# Side-chain replacements in a nanobody against an acyl carrier protein

Target, the acyl carrier protein of Catellatospora methionotrophica: MTVMNATSTYERLSTVFTRVMGVEPPHGPETSPQDVEAWDSLGHIKLFAEAESEFDRQLPDELMIPGHSLRQLAEAVDAAPPA

Starting nanobody: QVQLQESGGGLVQAGGSLKLSCTASGLISSIQAMGWFRQIARKKREFVASIIIKFGYTNYLDSVKGRFIISRDDAKNTLYLQMNSLKPEDTAVYYCAAALNRPSLPNEEKYNYWGQGTQVTVSS

The two are predicted to dock like this:
């Protein structure tokens, strides 16, 4: 049985996102930085740090540059080794 | 591999200020985050503040927000804690800590290296 974690990871990431940005992701998993005014470079750093803490995972440093959708970030969380 | 040395503790009256320093030496390029913890007598160590070095992201214990400021001088490999508006309940041994990873920084179990501690005593 293959467990697909992207949806449950997305749900947890969406909760983190809402706490950091102050709004729910307007396009669900396809929400990207251009969709959310608060998702600027500072907001992204907060999201990145809070996501690493939520999942107890260290994400690749290149993801500190905004540009990925929440789905892509959730997939990176699933692919990251435990911290 | 990493040594941490705190300084700057002492006795101060309530309402006063104190600035703690923590100098890191050794394999310091491996450190991704640093933090301050404190131990009040006969209690578990509690998180005070942390900083993710690469990103400058800071986090604080709620009771110290607005009074304490964590900062770092990269050229000197020195972490600071500026403590303002000190209260008697801030009396504790303050520890500097360093972590090789970034997740769960308020969690003391994630810190790999610790200083010896410096006493801060706030009199009423």
């Amino acid at each position: 049985m293959t467990v697909m974690n992207a949806t449950s990871t997305y749900e947890r990431l969406s909760t983190v996102f809402t706490r950091v940005m102050g709004v729910e992701p307007p396009h669900g998993p396809e929400t990207s930085p251009q969709d959310v005014e608060a998702w600027d470079s500072l907001g992204h750093i907060k999201l990145f740090a809070e996501a690493e803490s939520e999942f107890d995972r260290q994400l690749p440093d290149e993801l500190m540059i905004p540009g990925h959708s929440l789905r892509q970030l959730a997939e990176a969380v699933d692919a990251a080794p435990p911290a | 591999q990493v040594q941490l040395q705190e300084s700057g503790g002492g006795l101060v009256q309530a309402g006063g200020s104190l600035k703690l320093s923590c100098t890191a030496s050794g394999l310091i390029s491996s450190i991704q985050a640093m933090g301050w913890f404190r131990q009040i007598a006969r209690k578990k160590r509690e998180f005070v503040a942390s900083i993710i070095i690469k990103f400058g992201y800071t986090n604080y214990l709620d009771s110290v927000k607005g009074r304490f400021i964590i900062s770092r001088d990269d050229a000197k490999n020195t972490l600071y804690l500026q403590m303002n508006s000190l209260k008697p309940e801030d009396t504790a041994v303050y520890y500097c800590a360093a972590a090789l990873n970034r997740p769960s920084l308020p969690n003391e179990e994630k810190y790999n290296y610790w200083g010896q501690g410096t006493q801060v005593t706030v009199s009423s």

Both chains are numbered sequentially, without an antibody numbering scheme. The target site combines a hydrophobic patch (Ile45, Phe48, Ala49, Met64) with polar residues, including the acidic Glu50, Glu52, Asp56 and Asp61. The nanobody approaches with its CDR2 and CDR3 loops.

Binding was never measured, and every structure and effect here comes from a prediction model. Each variant is compared with the parent sequence, the best design up to that point.

## CDR3 and the acidic loop

R102Y with S104E lowers predicted affinity. The parent's Arg102 forms salt bridges with target Glu52 and Asp61, while Ser104 only grazes the surface. The variant has no reliable pose, but removing a positive charge and adding a negative one probably suits this acidic region poorly.

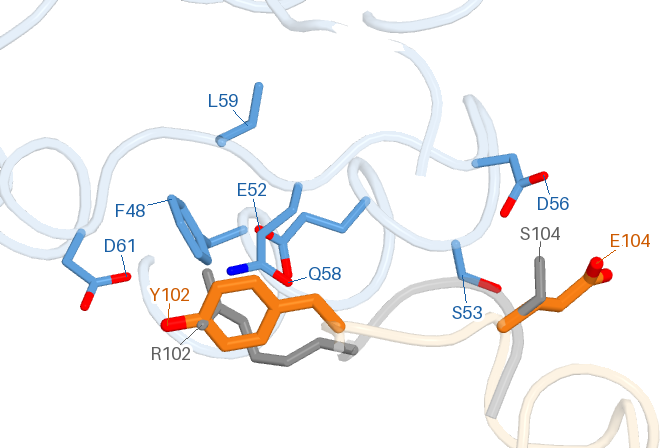
R102Y and S104E overlaid on the parent pose near target Glu52, Asp56 and Asp61, with old side chains gray, new ones orange and target residues blue. Only one of the repeated predictions is pictured each time, with dashes for its possible hydrogen bonds; some don't hold up in repeat predictions, and the text doesn't count them.

R102K is also expected to be a weaker binder, and its placement is uncertain. Lysine keeps the charge, so the site may need arginine's longer reach and broad guanidinium group, which can hydrogen-bond in several directions.

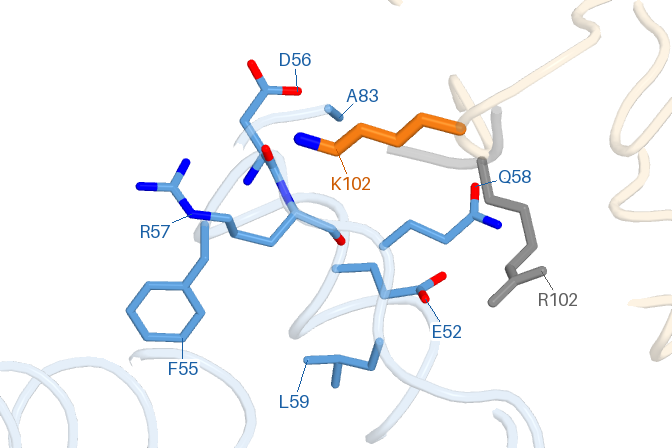
R102K overlaid on the parent pose near target Glu52, Gln58 and Leu59.

With N101D and P103N, predicted binding is reduced. Asn101 originally brushes target Gln58, and Pro103 rests against target Asp56, Arg57, Gln58 and Ala83. No dependable pose emerges, leaving added negative charge and altered loop shape as possible causes.

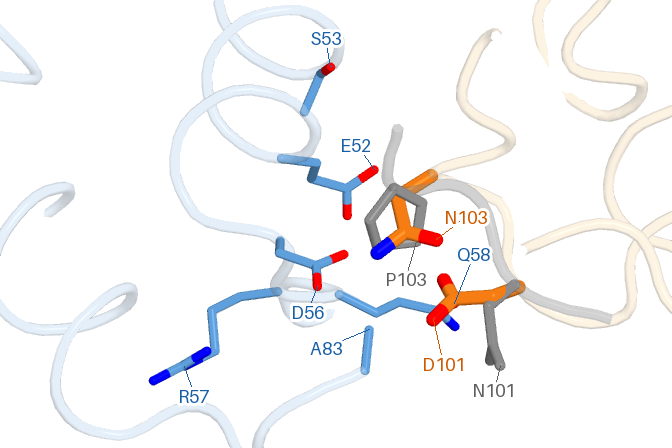
N101D and P103N overlaid on the parent pose near target Asp56, Arg57 and Gln58.

P103R alone is predicted to weaken binding. A positive charge might seem suited to target Asp56, but the model cannot place this variant with confidence. A long side chain may fit poorly where the compact proline sat.

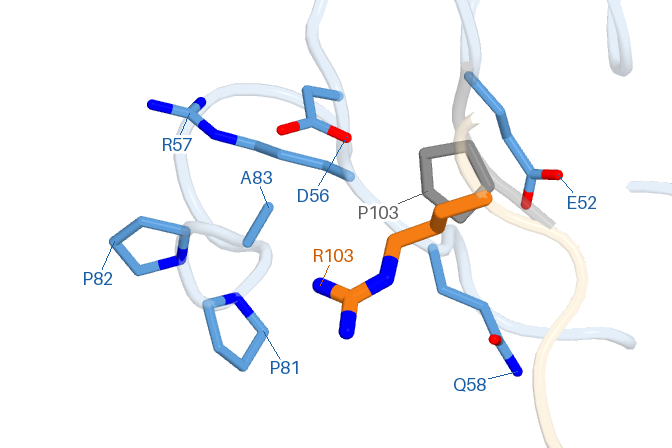
P103R beside target Asp56, Arg57, Gln58 and Ala83.

## The hydrophobic patch and neighboring polar contacts

F55L with S104H makes predicted affinity much higher. Leu55 keeps phenylalanine's contacts with target Phe48 and Met64 and adds Ile45, suggesting that a branched aliphatic chain fits the patch well. His104 lies against target Ser53 and Asp56 and hydrogen-bonds with Ser53, whereas serine hardly engaged either. The binder's Gln32 loses its hydrogen bond to target Gln58. Neither replacement can take sole credit, and both enter the parent sequence.

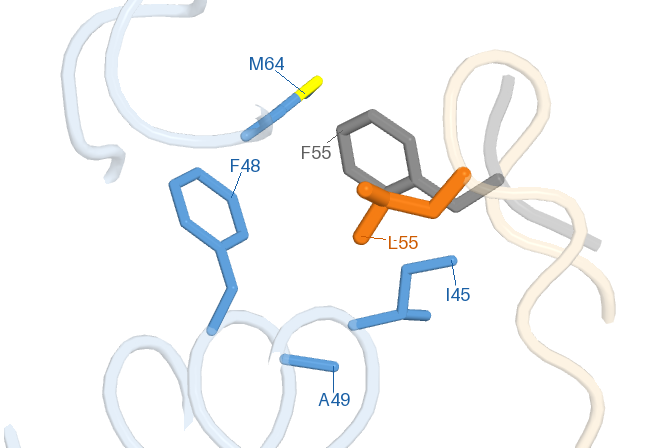
F55L among target Ile45, Phe48, Ala49 and Met64.

Y57G with R102P is strongly disfavored by the calculation and yields no trustworthy pose. Glycine removes the ring that covers target Ile45, Lys46 and Ala49. Proline lacks both arginine's charge and a backbone NH for hydrogen bonding.

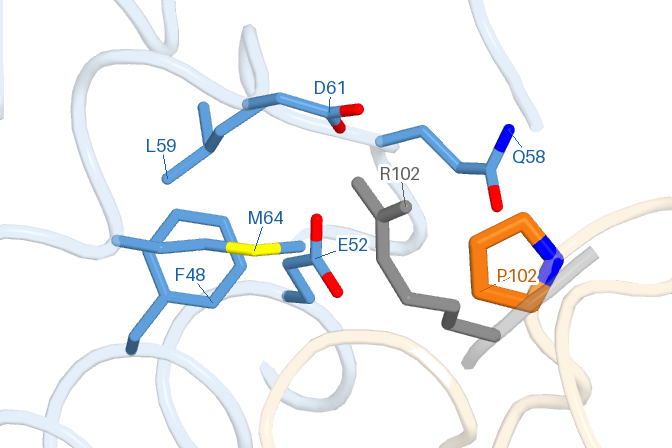
R102P overlaid on the parent pose near target Glu52, Gln58 and Asp61.

Y57F is expected to be a much weaker binder. It deletes only the hydroxyl that hydrogen-bonds to target Glu50. Although the variant's pose is uncertain, this isolated change suggests that the bond helps anchor CDR2.

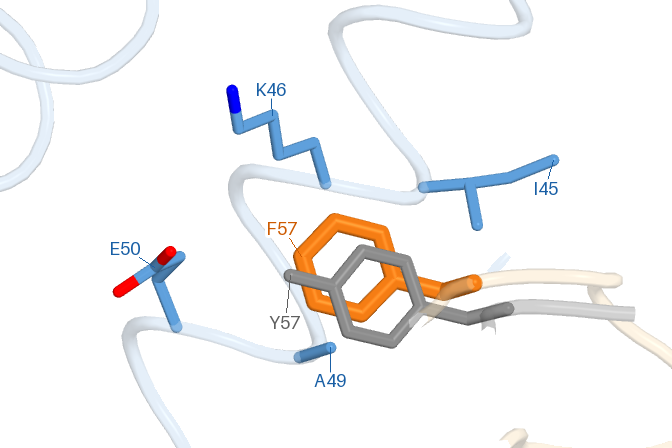
Y57F beside target Ile45, Lys46, Ala49 and Glu50.

For P103R with K110R, predicted binding is sharply reduced. Arg103 gains a salt bridge to target Asp56, but position 110 loses its own, and His104 loosens its hold on target Ser53. The new ion pair seems to come at the expense of existing contacts.

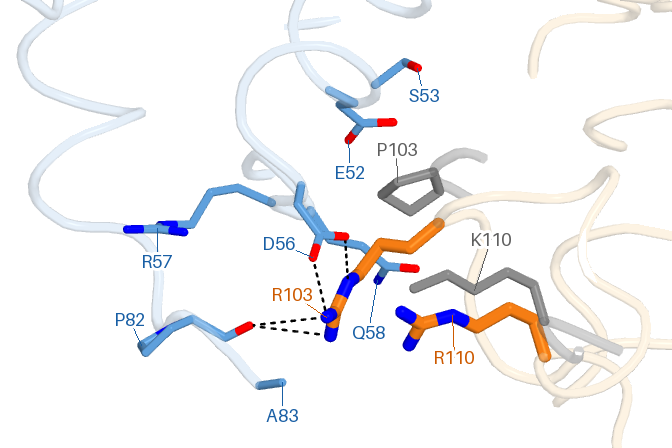
P103R and K110R near target Ser53, Asp56 and Arg57.

Pairing N101H with P103R also gives much lower predicted affinity. His101 loses asparagine's hydrogen bond to target Gln58. Arg103 again pairs with target Asp56, and although His104 gains a bond to that residue, Lys110 loses its salt bridge. The two positive side chains may be competing for one carboxylate.

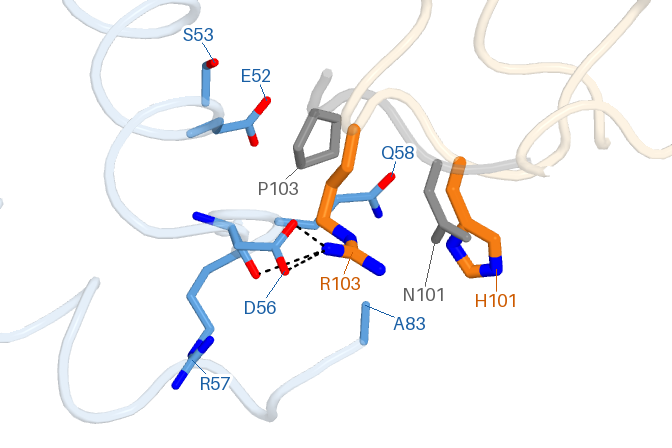
N101H and P103R near target Asp56, Arg57 and Gln58.

L55Y with H104S is predicted to weaken binding greatly. Tyr55 retains target Met64 but loses Ile45 and Phe48, perhaps because its polar-tipped ring fits the patch badly. Ser104 makes no lasting contact, so both positions give up ground.

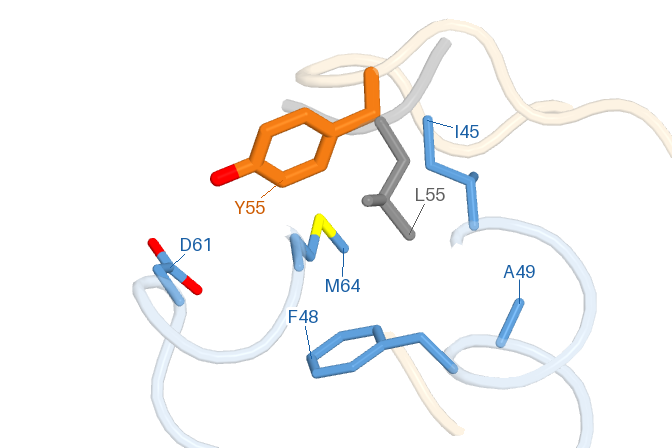
L55Y beside target Ile45, Phe48 and Met64.

The calculation heavily disfavors L55M with Y57K and finds no reliable pose. Methionine remains hydrophobic, but lysine replaces the tyrosine ring and hydroxyl with a positive charge near target Lys46, a plausible liability despite nearby Glu50.

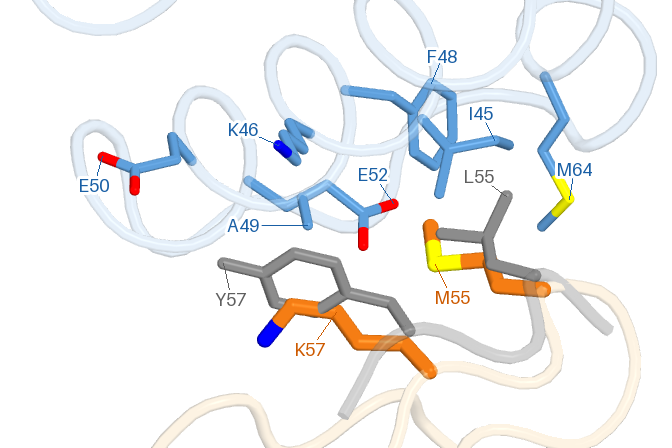
L55M and Y57K near target Ile45, Lys46, Phe48 and Glu50.

Y57F with R102F leaves predicted affinity far lower, again without a dependable pose. Phenylalanine can supply neither tyrosine's hydrogen bond to target Glu50 nor arginine's salt bridges to target Glu52 and Asp61.

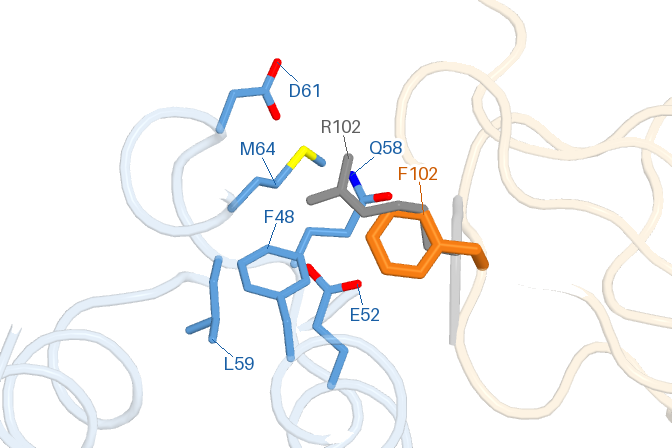
R102F overlaid on the parent pose near target Phe48, Glu52 and Asp61.

## CDR3 along Ser53 and Asp56 of the target

H104N is predicted to strengthen binding. Asparagine preserves the hydrogen bonds with target Ser53 and turns simple packing against target Asp56 into a hydrogen bond. Its small amide appears well matched to this polar spot, and Asn104 joins the parent sequence.

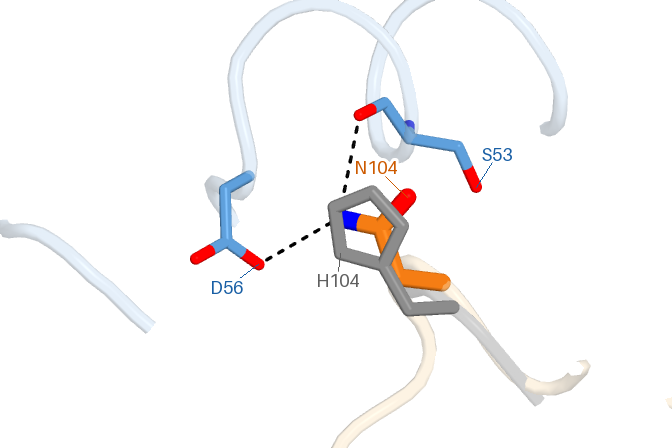
H104N beside target Ser53 and Asp56.

With R102A and P103H, predicted binding is greatly reduced. Alanine gives up the salt bridges, and the nanobody shifts so that His103 hydrogen-bonds to target Glu52 and Asp61 instead. Lys54 loses its salt bridge to target Asp61, and Leu55 leaves target Phe48. The substitute bonds apparently cannot offset these losses.

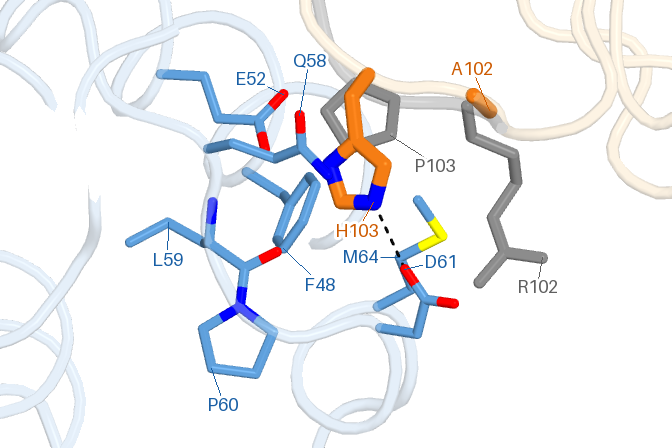
R102A and P103H near target Phe48, Glu52 and Asp61, with the parent overlaid on the new pose.

Y57Q with R102S is expected to be a far weaker binder, and its position is unresolved. Both new residues can hydrogen-bond, but glutamine lacks tyrosine's flat packing surface, and serine is probably too short to span target Glu52 and Asp61.

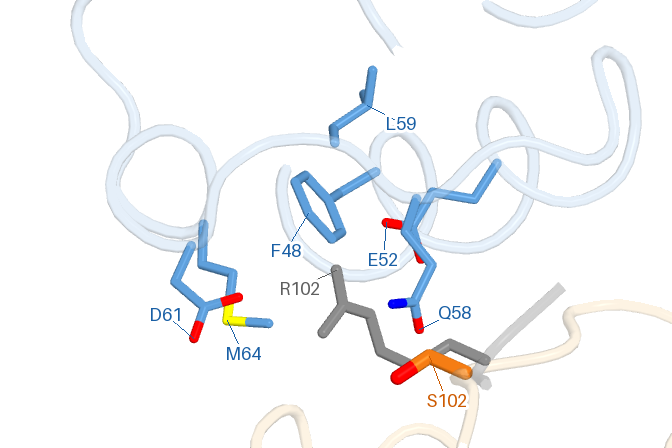
R102S overlaid on the parent pose near target Glu52, Gln58 and Asp61.

P103G with N104H raises predicted affinity. Glycine only skims the surface that proline covered, while His104 hydrogen-bonds to target Ser53 and, through its backbone, to target Asp56. In CDR2, Ile52 now meets target Ala49, and Tyr57 settles against target Glu50. Histidine was less favored than asparagine beside Pro103, so glycine appears responsible for the gain, perhaps by letting the loop relax. Both replacements pass into the parent sequence.

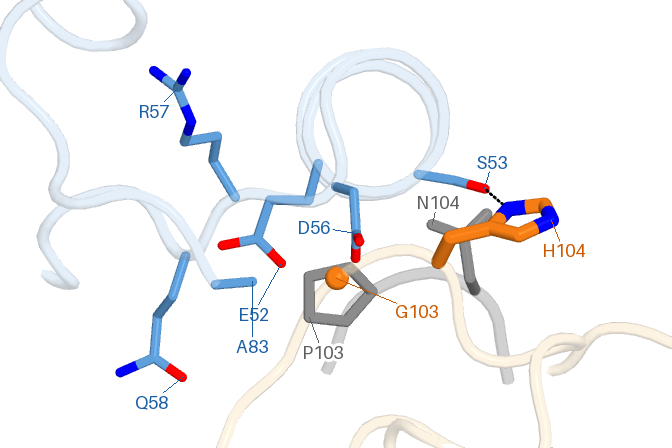
P103G and N104H near target Glu52, Ser53, Asp56 and Arg57.

## Salt bridges and hydrogen bonds around the site

R102T with K110R is strongly disfavored by the calculation, which offers no reliable pose. Short, neutral threonine cannot reproduce the salt bridges to target Glu52 and Asp61. Arg110 keeps the charge that paired with target Asp56, and its own effect cannot be separated.

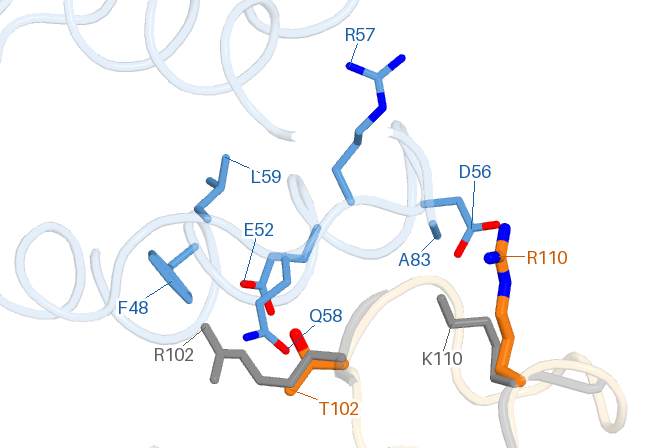
R102T and K110R overlaid on the parent pose near target Glu52, Asp56 and Gln58.

For K54Y with Y57F, predicted affinity is much lower. Tyr54 makes no sustained contact, whereas lysine paired with target Asp61 and leaned on Met64. Phe57 still covers target Ile45, Lys46 and Ala49 but loses Glu50, again suggesting that the ring alone is insufficient.

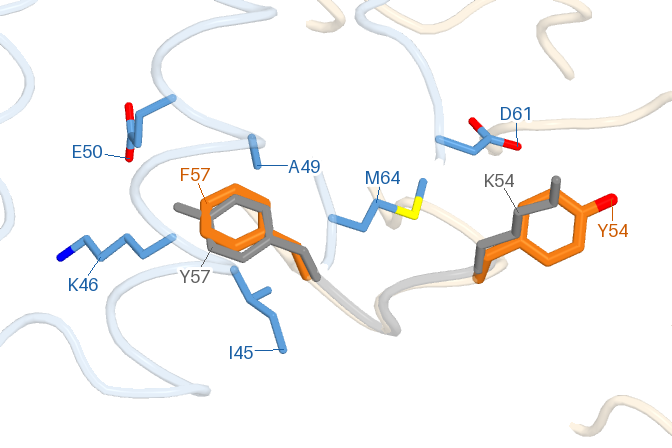
K54Y and Y57F near target Ala49, Glu50, Asp61 and Met64.

Y57Q with K110N is predicted to weaken binding severely, with no credible placement. The variant gives up the aromatic ring over the target helix and the charge facing target Asp56, and either loss could contribute.

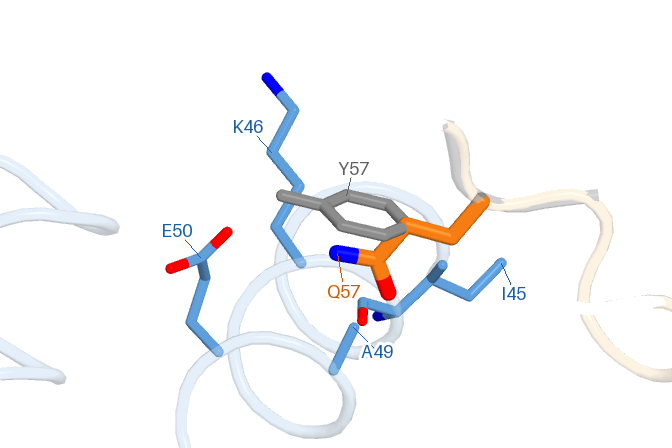
Y57Q overlaid on the parent pose near target Ile45, Lys46, Ala49 and Glu50.

## What the target wants from a binder

The best design carries F55L, P103G and S104H. It has a confidently modelled interface and much higher predicted affinity than the starting nanobody.

Final sequence: QVQLQESGGGLVQAGGSLKLSCTASGLISSIQAMGWFRQIARKKREFVASIIIKLGYTNYLDSVKGRFIISRDDAKNTLYLQMNSLKPEDTAVYYCAAALNRGHLPNEEKYNYWGQGTQVTVSS

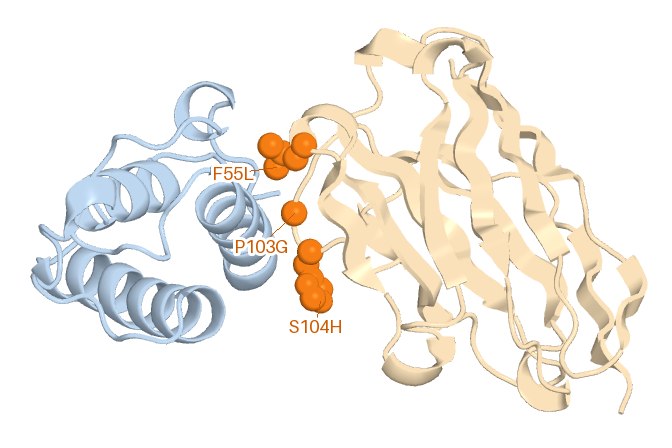
The final complex, with the target pale blue, the nanobody pale orange and side chains that differ from the start as orange spheres.

In CDR2, the predictions favor leucine at 55 against target Ile45, Phe48 and Met64, and tyrosine at 57, with its ring on the helix and its hydroxyl reaching target Glu50. In CDR3, they favor arginine at 102 between target Glu52 and Asp61, glycine at 103, and a hydrogen-bonding residue at 104 for target Ser53 and Asp56: histidine beside glycine, or asparagine beside proline. Lys54 and Lys110 supply salt bridges to target Asp61 and Asp56, though neither was replaced alone.

The predictions argue against replacing Arg102, even with lysine, removing the Tyr57 hydroxyl, or putting a bulky residue at 103. Added acidic residues in CDR3 also look unpromising, though they appear only in paired replacements. On this acidic surface, positive charge seems to help only where it reaches a carboxylate without displacing an existing partner.